The target is a glutaredoxin from Pseudomonadota: MAKVEIYTKAYCPYCTHALALLKSKSADYNEIKIDGDMAMRSAMIERSNGGYTVPQIFINDVLVGGCDQLVALERSNQLDALLDAK

The starting binder is a nanobody: EVQLVESGGGLVQPGGSLTLSCAASGFSFSFYTMAWYRQAPGKKRELVAGINIIGSTKYMDSVKGRFTISRDNAKNSVYLQMNSLRAEDTAVYYCATSRSAFDISPSANYSLWGQGTLVTVSS

Predicted complex (target, then binder):
Amino acid sequence: MAKVEIYTKAYCPYCTHALALLKSKSADYNEIKIDGDMAMRSAMIERSNGGYTVPQIFINDVLVGGCDQLVALERSNQLDALLDAK
Amino acid sequence: EVQLVESGGGLVQPGGSLTLSCAASGFSFSFYTMAWYRQAPGKKRELVAGINIIGSTKYMDSVKGRFTISRDNAKNSVYLQMNSLRAEDTAVYYCATSRSAFDISPSANYSLWGQGTLVTVSS
């Protein structure tokens, strides 16, 4: 089972969509909320090579990106394989 | 051992063609962005072409229409077809991989590099 991390904030429709997709796959994800946490926001930006928007998604420490990228993995039938990687 | 090994470099006349290959061993690159970089003498290493997990590509402006990057995940390999070669294409070409599935930009974190293959374009 892959390590999944997703950075989110409140009132974020793209975050809601990405979480729903991960839930539909029964992924064991760790949601990292950045609301009011400047250190966590800075860590997200550095880790994503300058990505300052949410969500930011990592699977086994591979930077996937945001909601659009997660959906693109699903459309290309690659999300299940990435989530099953150890 | 984890490594990237380039091949296919050589001497070619202007207007000629070469195909570079890069084989990965010790890991599966199917989840990673792969790129070709080049470095000419006295110049900084520059991104030539990249290809991400879903097959989307990006090229530097001077090679668009002449170079084609492709990947074969079953062979754990990435290729660079170089056509209409010019003297300014002379460089050592490096294969690289990043820990990003989609980001092809030069700012992506390229963590593994091959040793390079020399391409010389001269009459």

The site comprises a target strand (Val62 to Val64), helical residues from Gln69 to Leu82, and the loop residues Asn49 and Asp61. The nanobody meets it with all three binding loops, CDR1 to CDR3. Numbering is sequential along each chain and follows no antibody scheme.

All structures and effects on binding here are computed, and none has been tested by experiment. Each mutant is made from and compared with the baseline, the best design so far.

## Mutant 1

Problem. In CDR3, Ala101 makes a backbone hydrogen bond with target Leu63, while Ser107 and Asn109 graze target Asn49. Is predicted binding worse or better with Ala101Val, Ser107Glu and Asn109Met?

Solution. Much worse. Val101 keeps the bond and presses against target Val62 and Val64, Glu107 bonds to Asn49 through its backbone, and Met109 rests on Asn49. These added contacts do not explain the loss, though a branched side chain at 101 may crowd the strand.

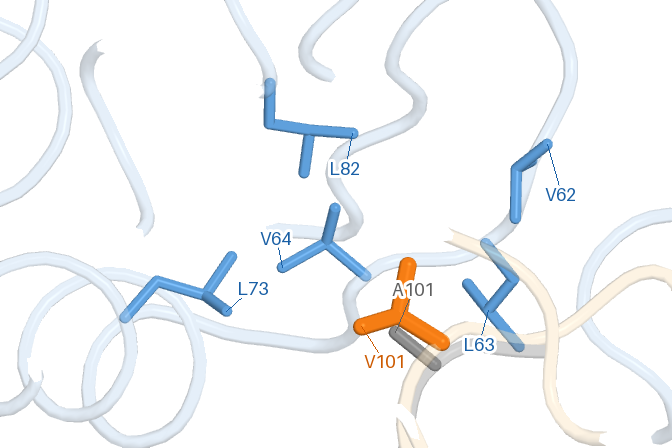
Ala101Val near target Val62, Leu63 and Val64, with the old side chain gray, the new one orange and target residues blue. In every panel, a dashed line is a polar contact in that particular model; the text goes by what most predictions agree on, which may be fewer bonds.

## Mutant 2

Problem. Phe31 in CDR1 lies against target Ala81, Leu82 and Ala85, and Arg99 in CDR3 pairs its backbone with target Leu63. Would Phe31Tyr with Arg99Pro help or hurt the modeled interaction?

Solution. Hurt, badly, and no reliable bound arrangement emerges. Proline lacks an amide hydrogen and restricts the backbone, so it may disrupt the pairing. The tyrosine hydroxyl could also suit the nonpolar patch poorly.

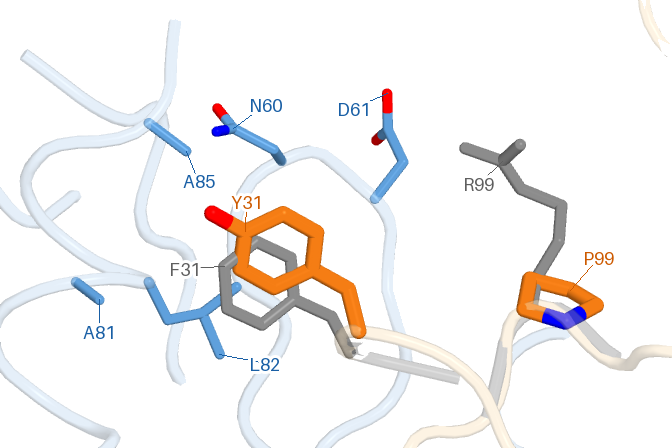
Phe31Tyr and Arg99Pro laid onto the baseline pose, with target Asn60, Asp61, Ala81, Leu82 and Ala85.

## Mutant 3

Problem. In CDR2, Ile53 contacts target Leu73 and Gln78, bonding to the latter through its backbone, and Ile54 skims Ala72, Ser76 and Gln78. Phe102 in CDR3 nestles among target Val64, Gln69, Ala72 and Leu73. Give a verdict on Ile53Val, Ile54Leu and Phe102Leu: tighter, looser or the same predicted binding?

Solution. Far looser, with no dependable placement of the binder. All three residues stay hydrophobic, so size and shape probably matter, but their separate effects are unknown.

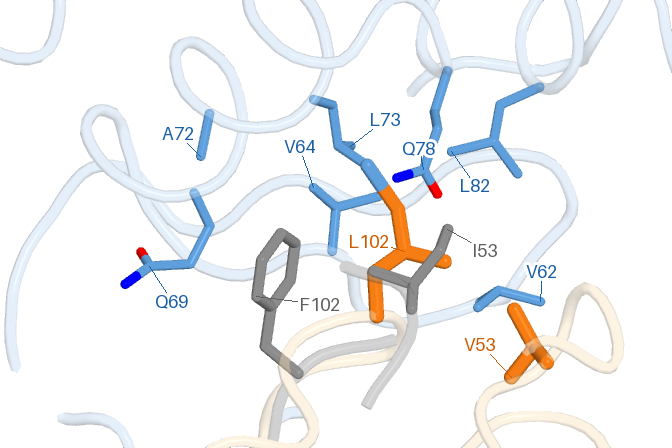
Phe102Leu and Ile53Val with target Val64, Gln69, Ala72, Leu73 and Gln78.

## Mutant 4

Problem. Binder Ile54 skims the helical surface, Ala101 bonds to target Leu63, and Phe102 spans strand and helix. Is computed binding worse or better with Ile54Met, Ala101Phe and Phe102Leu?

Solution. Worse. Met54 settles on target Ala72 and Leu73, and Phe101 keeps its bond while reaching Ile59, Val62 to Val64, and Leu82. However, Leu102 loses target Val64 and Ala72, and Phe31 loses Ala81. The added packing apparently cannot make up for this.

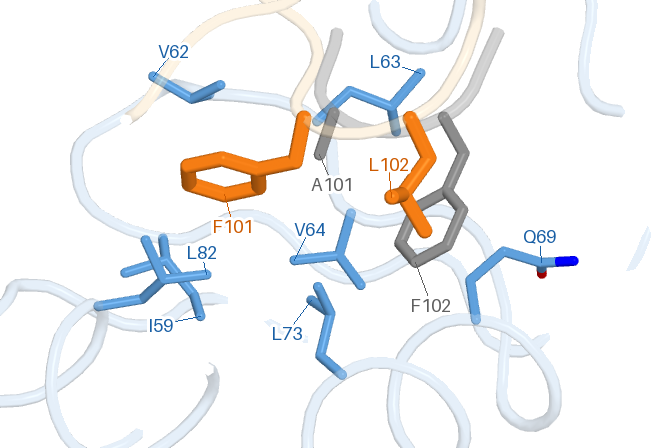
Ala101Phe and Phe102Leu with target Ile59, Val62, Val64, Gln69, Leu73 and Leu82.

## Mutant 5

Problem. Binder Arg99 holds target Leu63 backbone to backbone. Would Arg99Val be expected to help or hurt the interaction?

Solution. Hurt. Val99 makes the same hydrogen bond, so the contacts leave the loss unexplained. One possibility is that arginine's positive charge is useful near target Asp61.

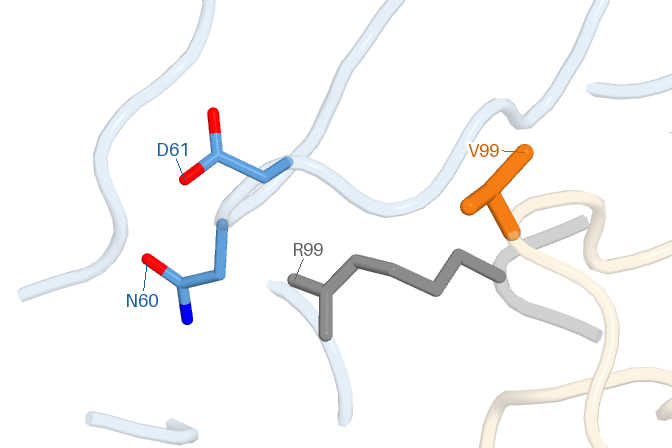
Arg99Val with target Asn60 and Asp61.

## Mutant 6

Problem. Binder Ile53 leans on target Leu73 and Gln78, with a backbone bond to Gln78. Give a verdict on Ile53Val alone: is modeled binding tighter, looser or the same?

Solution. Tighter, and Val53 enters the baseline. It keeps Leu73 and the hydrogen bond but no longer presses on Gln78. Valine is branched like isoleucine and one carbon smaller, so it may fit this spot with less strain.

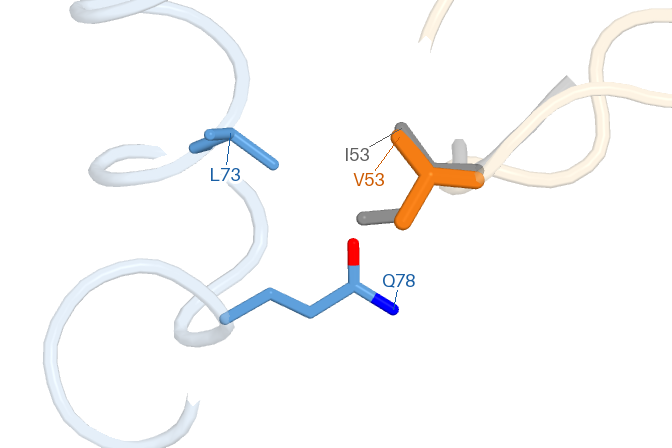
Ile53Val with target Leu73 and Gln78.

## Mutant 7

Problem. Binder Phe31 now covers target Ala81 and Leu82, while Val53 and Phe102 share target Leu73. Is predicted binding worse or better with Phe31Asn, Val53Thr and Phe102Leu?

Solution. Much worse, and the complex is too uncertain to show contacts. Two polar replacements and a smaller residue at 102 plausibly remove hydrophobic surface from all three loops at once.

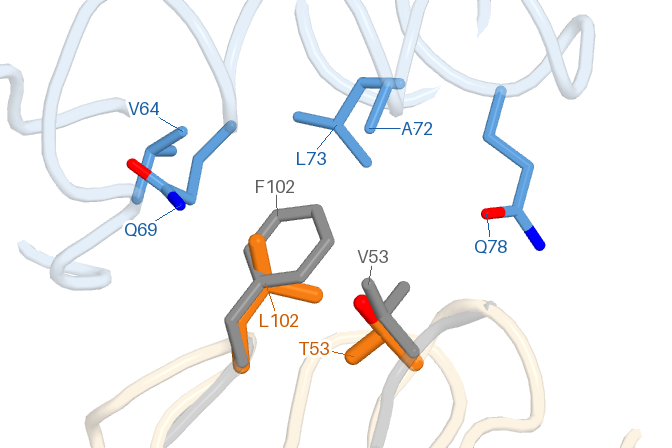
Phe102Leu and Val53Thr laid onto the baseline pose, with target Val64, Gln69, Leu73 and Gln78.

## Mutant 8

Problem. Binder Ala101 pairs with target Leu63, and Phe102 sits between target Val64 and the helix. Would Ala101Tyr with Phe102Thr help or hurt the computed interaction?

Solution. Hurt, severely, leaving no trustworthy pose. An aromatic ring at 101 seems no substitute for one at 102, perhaps because neighboring side chains point in different directions.

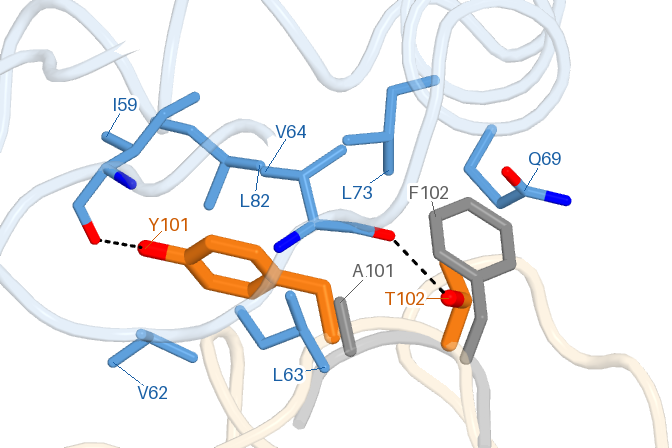
Ala101Tyr and Phe102Thr with target Val62, Leu63, Val64, Gln69 and Leu73.

## Mutant 9

Problem. Binder Arg99 bonds to target Leu63, and Phe102 touches Val64, Gln69, Ala72 and Leu73. Do Arg99Tyr and Phe102Leu give tighter, looser or the same predicted binding?

Solution. Far looser, and the binder cannot be placed with confidence. Either mutation could contribute, since one removes a positive charge and the other a broad, flat ring.

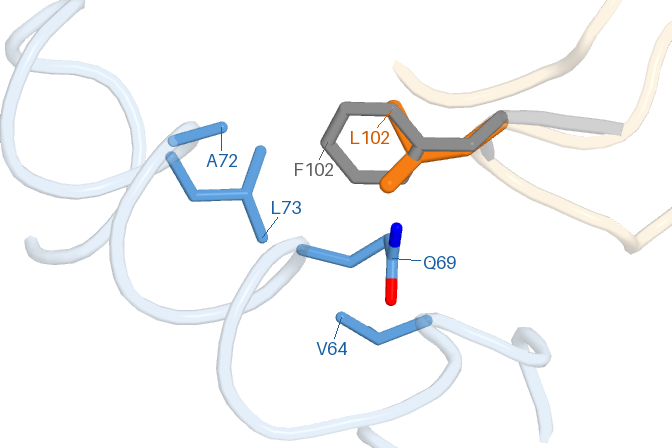
Phe102Leu laid onto the baseline pose, with target Val64, Gln69, Ala72 and Leu73.

## Mutant 10

Problem. Ala108 in CDR3 only brushes target Asn49. Is modeled binding worse or better with Ala108Lys?

Solution. Neither; it is about unchanged, and the baseline stays. Lys108 touches Asn49 just as lightly, suggesting that this edge position leaves room for a long, charged side chain.

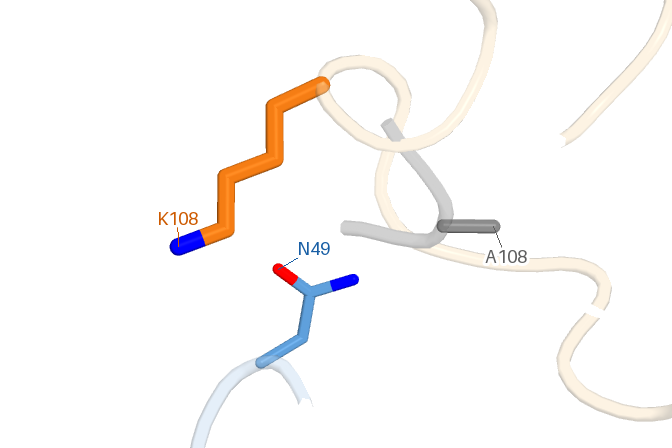
Ala108Lys beside target Asn49, with the baseline binder laid onto the new pose.

## Mutant 11

Problem. In CDR3, Asp103 has no lasting target contact, and Ser107 grazes target Asn49. Would Asp103Arg with Ser107Glu help or hurt the predicted interaction?

Solution. Neither, really, and they are not kept. Arg103 hydrogen bonds to the backbone of target Ser48 and Asn49, binder Asn109 bonds to Asn49, and Glu107 finds no steady partner. Such bonds may gain little over the bonds to water they replace.

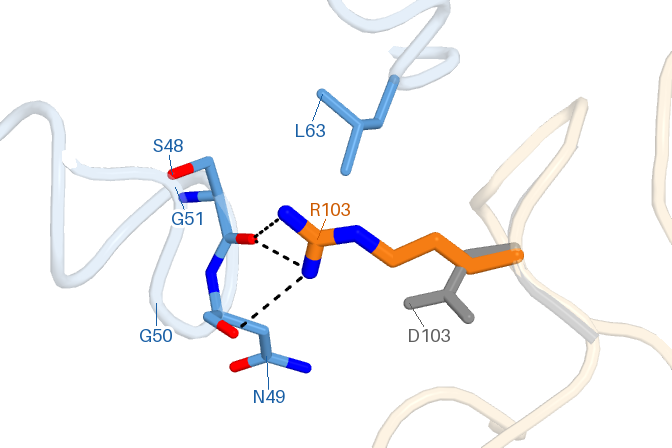
Asp103Arg with target Ser48, Asn49, Gly50, Gly51 and Leu63.

## Mutant 12

Problem. Binder Val53 meets target Leu73 and Gln78, Ala101 pairs with Leu63, and Phe102 bridges strand and helix. Give a verdict on Val53Thr, Ala101Phe and Phe102His: tighter, looser or the same computed binding?

Solution. Far looser, with no convincing bound structure. Threonine and histidine roughly preserve shape but would bring polar atoms toward target Leu73, which may be costly. The bulk at 101 could contribute too.

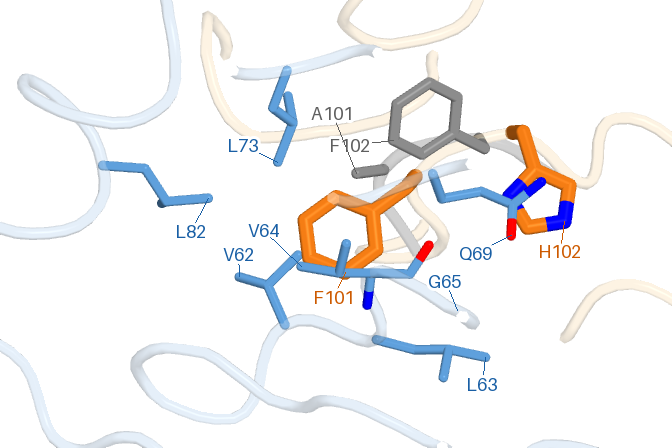
Phe102His and Ala101Phe laid onto the baseline pose, with target Val62, Leu63, Val64, Gln69 and Leu73.

## Mutant 13

Problem. Binder Phe31 rests on target Ala81 and Leu82, while Ala108 and Asn109 hardly reach Asn49. Is predicted binding worse or better with Phe31Leu, Ala108Lys and Asn109Met?

Solution. Better, and all three are carried forward. Leu31 contacts target Ile59, Val62 and Leu82. Lys108 and Met109 both lie against Asn49, and the lysine also hydrogen bonds to it. The longer side chains may secure this edge, although Ala108Lys alone makes little difference.

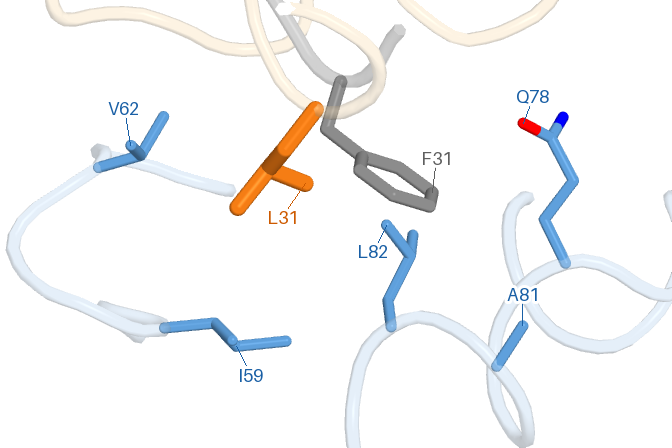
Phe31Leu with target Ile59, Val62, Gln78, Ala81 and Leu82.

## Mutant 14

Problem. Binder Leu31 sits against target Ile59, Val62 and Leu82. Would the reversal Leu31Phe help or hurt the modeled interaction?

Solution. Neither, really, so the baseline keeps leucine. Phe31 returns to target Ala81, Leu82 and Ala85, and Met109 picks up target Leu63. Either hydrophobic residue seems to serve, which suggests that the preceding gain comes from Met109, perhaps together with Lys108.

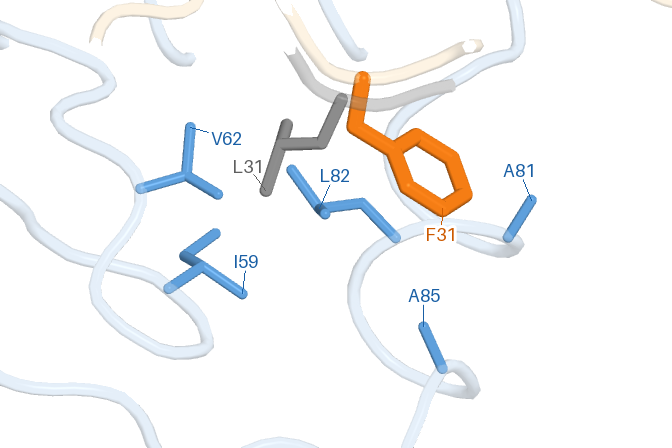
Leu31Phe with target Ile59, Val62, Ala81, Leu82 and Ala85.

## Mutant 15

Problem. In CDR1, Leu31 and Tyr32 both touch target Val62. Give a verdict on Leu31Phe with Tyr32His: is predicted binding tighter, looser or the same?

Solution. Tighter, and both join the baseline. Phe31 covers target Gln78, Ala81 and Leu82, and His32 keeps Val62. Met109 gains target Leu63, while Lys108 loses its bond to Asn49. Since Leu31Phe alone is about neutral, histidine is the likely cause, and its smaller ring may fit more easily beside the strand.

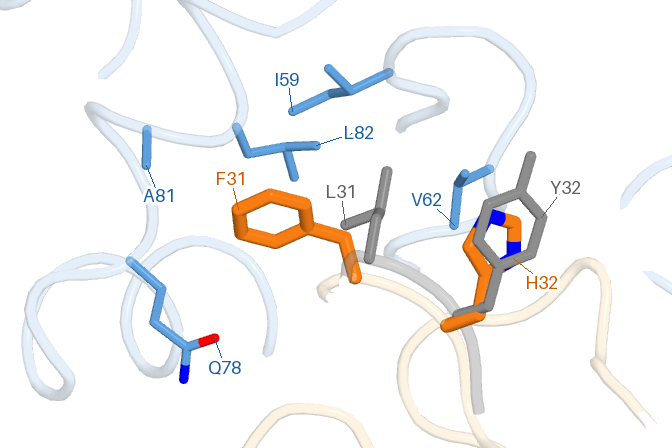
Leu31Phe and Tyr32His with target Ile59, Val62, Gln78, Ala81 and Leu82.

## Mutant 16

Problem. Binder Phe31 lies on target Gln78, Ala81 and Leu82, His32 touches Val62, and Arg99 bonds to Leu63. Is computed binding worse or better with Phe31Lys, His32Ile and Arg99Val?

Solution. Much worse, and the binder's position becomes uncertain. Arg99Val is already unfavorable alone, and a charged lysine facing a largely nonpolar patch probably adds to the cost. The effect of Ile32 cannot be separated.

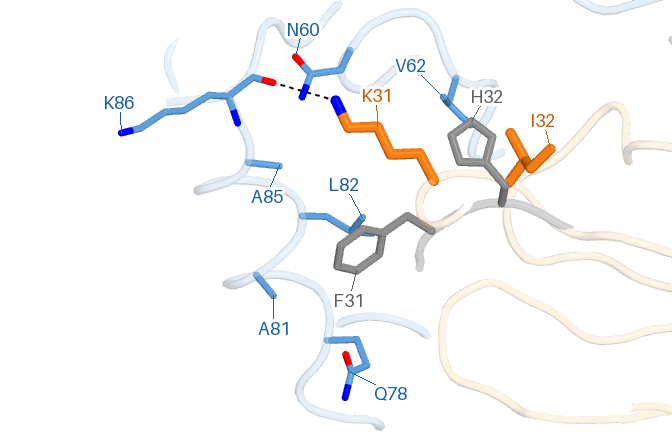
Phe31Lys and His32Ile with target Val62, Gln78, Ala81, Leu82 and Lys86.

## Mutant 17

Problem. Binder His32 contacts target Val62, and Asp103 now brushes target Leu63. Would His32Tyr with Asp103Ile be expected to help or hurt the interaction?

Solution. Hurt, greatly. Tyr32 still meets Val62, Ile103 only grazes target Ser48 and Leu63, and Met109 loses Leu63. This fits a preference for histidine at 32, but such small shifts hardly explain the size of the drop, and Ile103 may share the blame.

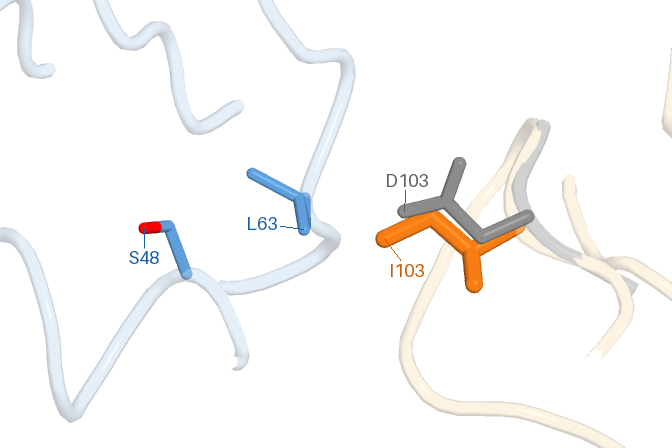
Asp103Ile with target Ser48 and Leu63.

## Mutant 18

Problem. Binder Ile54 skims target Ala72, Ser76 and Gln78, and Phe102 contacts Val64, Gln69, Ala72 and Leu73. Do Ile54Ala and Phe102Met give tighter, looser or the same modeled binding?

Solution. Far looser. Met102 retains only Gln69 and Leu73, as leucine does in mutant 4. Binder Val53 now leans on target Gln78 but loses its hydrogen bond there. A flexible chain probably fills the space between strand and helix less well than a ring, though trimming Ile54 may also matter.

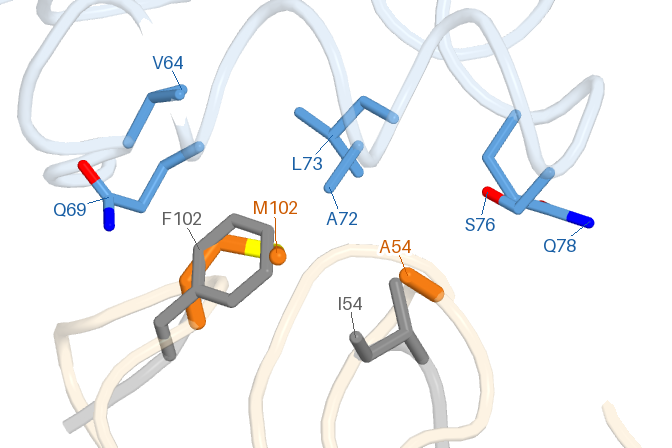
Phe102Met and Ile54Ala with target Val64, Gln69, Ala72, Leu73, Ser76 and Gln78.

## Mutant 19

Problem. Binder Ala101 pairs with target Leu63, and Lys108 lightly touches Asn49. Is predicted binding worse or better with Ala101Tyr and Lys108Ile?

Solution. Much worse. Tyr101 contacts target Val62, Val64 and Leu82 and bonds to the Ile59 backbone, but neither it nor Arg99 pairs with Leu63 any longer. Ile108 makes no steady contact, Val53 leaves target Leu73, and Met109 leaves Asn49. The large ring likely pries CDR3 off the strand.

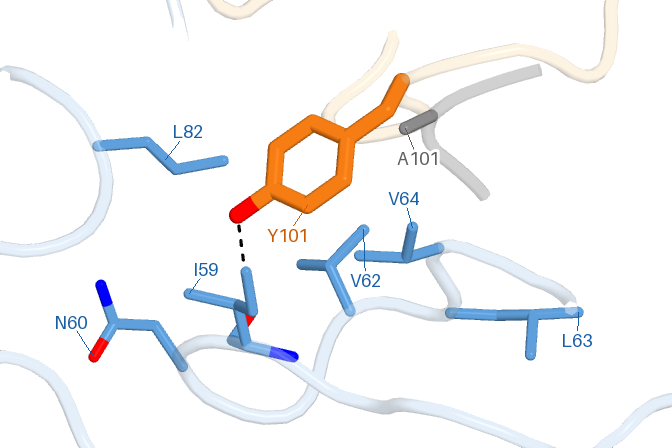
Ala101Tyr with target Ile59, Val62, Leu63, Val64 and Leu82.

## The best design

Mutant 15 is the best overall: EVQLVESGGGLVQPGGSLTLSCAASGFSFSFHTMAWYRQAPGKKRELVAGINVIGSTKYMDSVKGRFTISRDNAKNSVYLQMNSLRAEDTAVYYCATSRSAFDISPSKMYSLWGQGTLVTVSS

It differs from the start by Tyr32His, Ile53Val, Ala108Lys and Asn109Met. It is predicted to bind far better, and its interface is modeled with confidence.

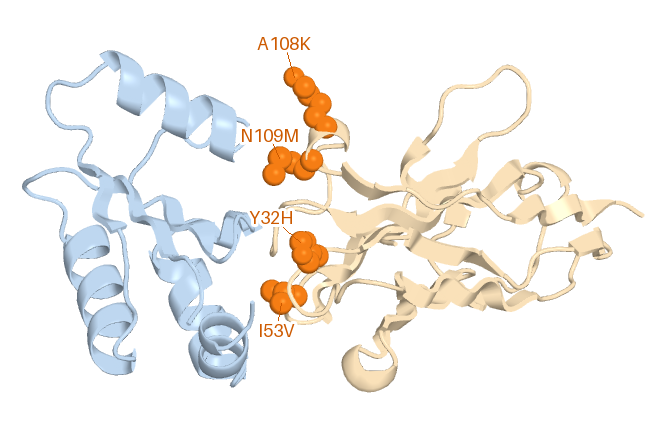
The final complex, with the target pale blue, the binder pale orange and side chains that differ from the start as orange spheres.

## What this target wants

The predictions favor a CDR3 that pairs its backbone with target Leu63 through positions 99 and 101, with Ser100 resting on the same leucine. They prefer arginine at 99, a small alanine at 101, and phenylalanine at 102 to bridge target Val64 and the helix. Every mutant that enlarges 101 or replaces 102 fares worse, although each also carries other mutations.

Around this core, the models favor phenylalanine or leucine at binder position 31 against target Leu82, histidine at 32 against Val62, and a compact valine at 53 against Leu73. Methionine at 109 appears useful against target Asn49 and Leu63, with lysine tolerated at 108.

They argue against polar side chains at 31, 53 and 102, and against extra contacts bought at the expense of the backbone pairing. Added hydrogen bonds at the rim do not by themselves ensure better predicted binding.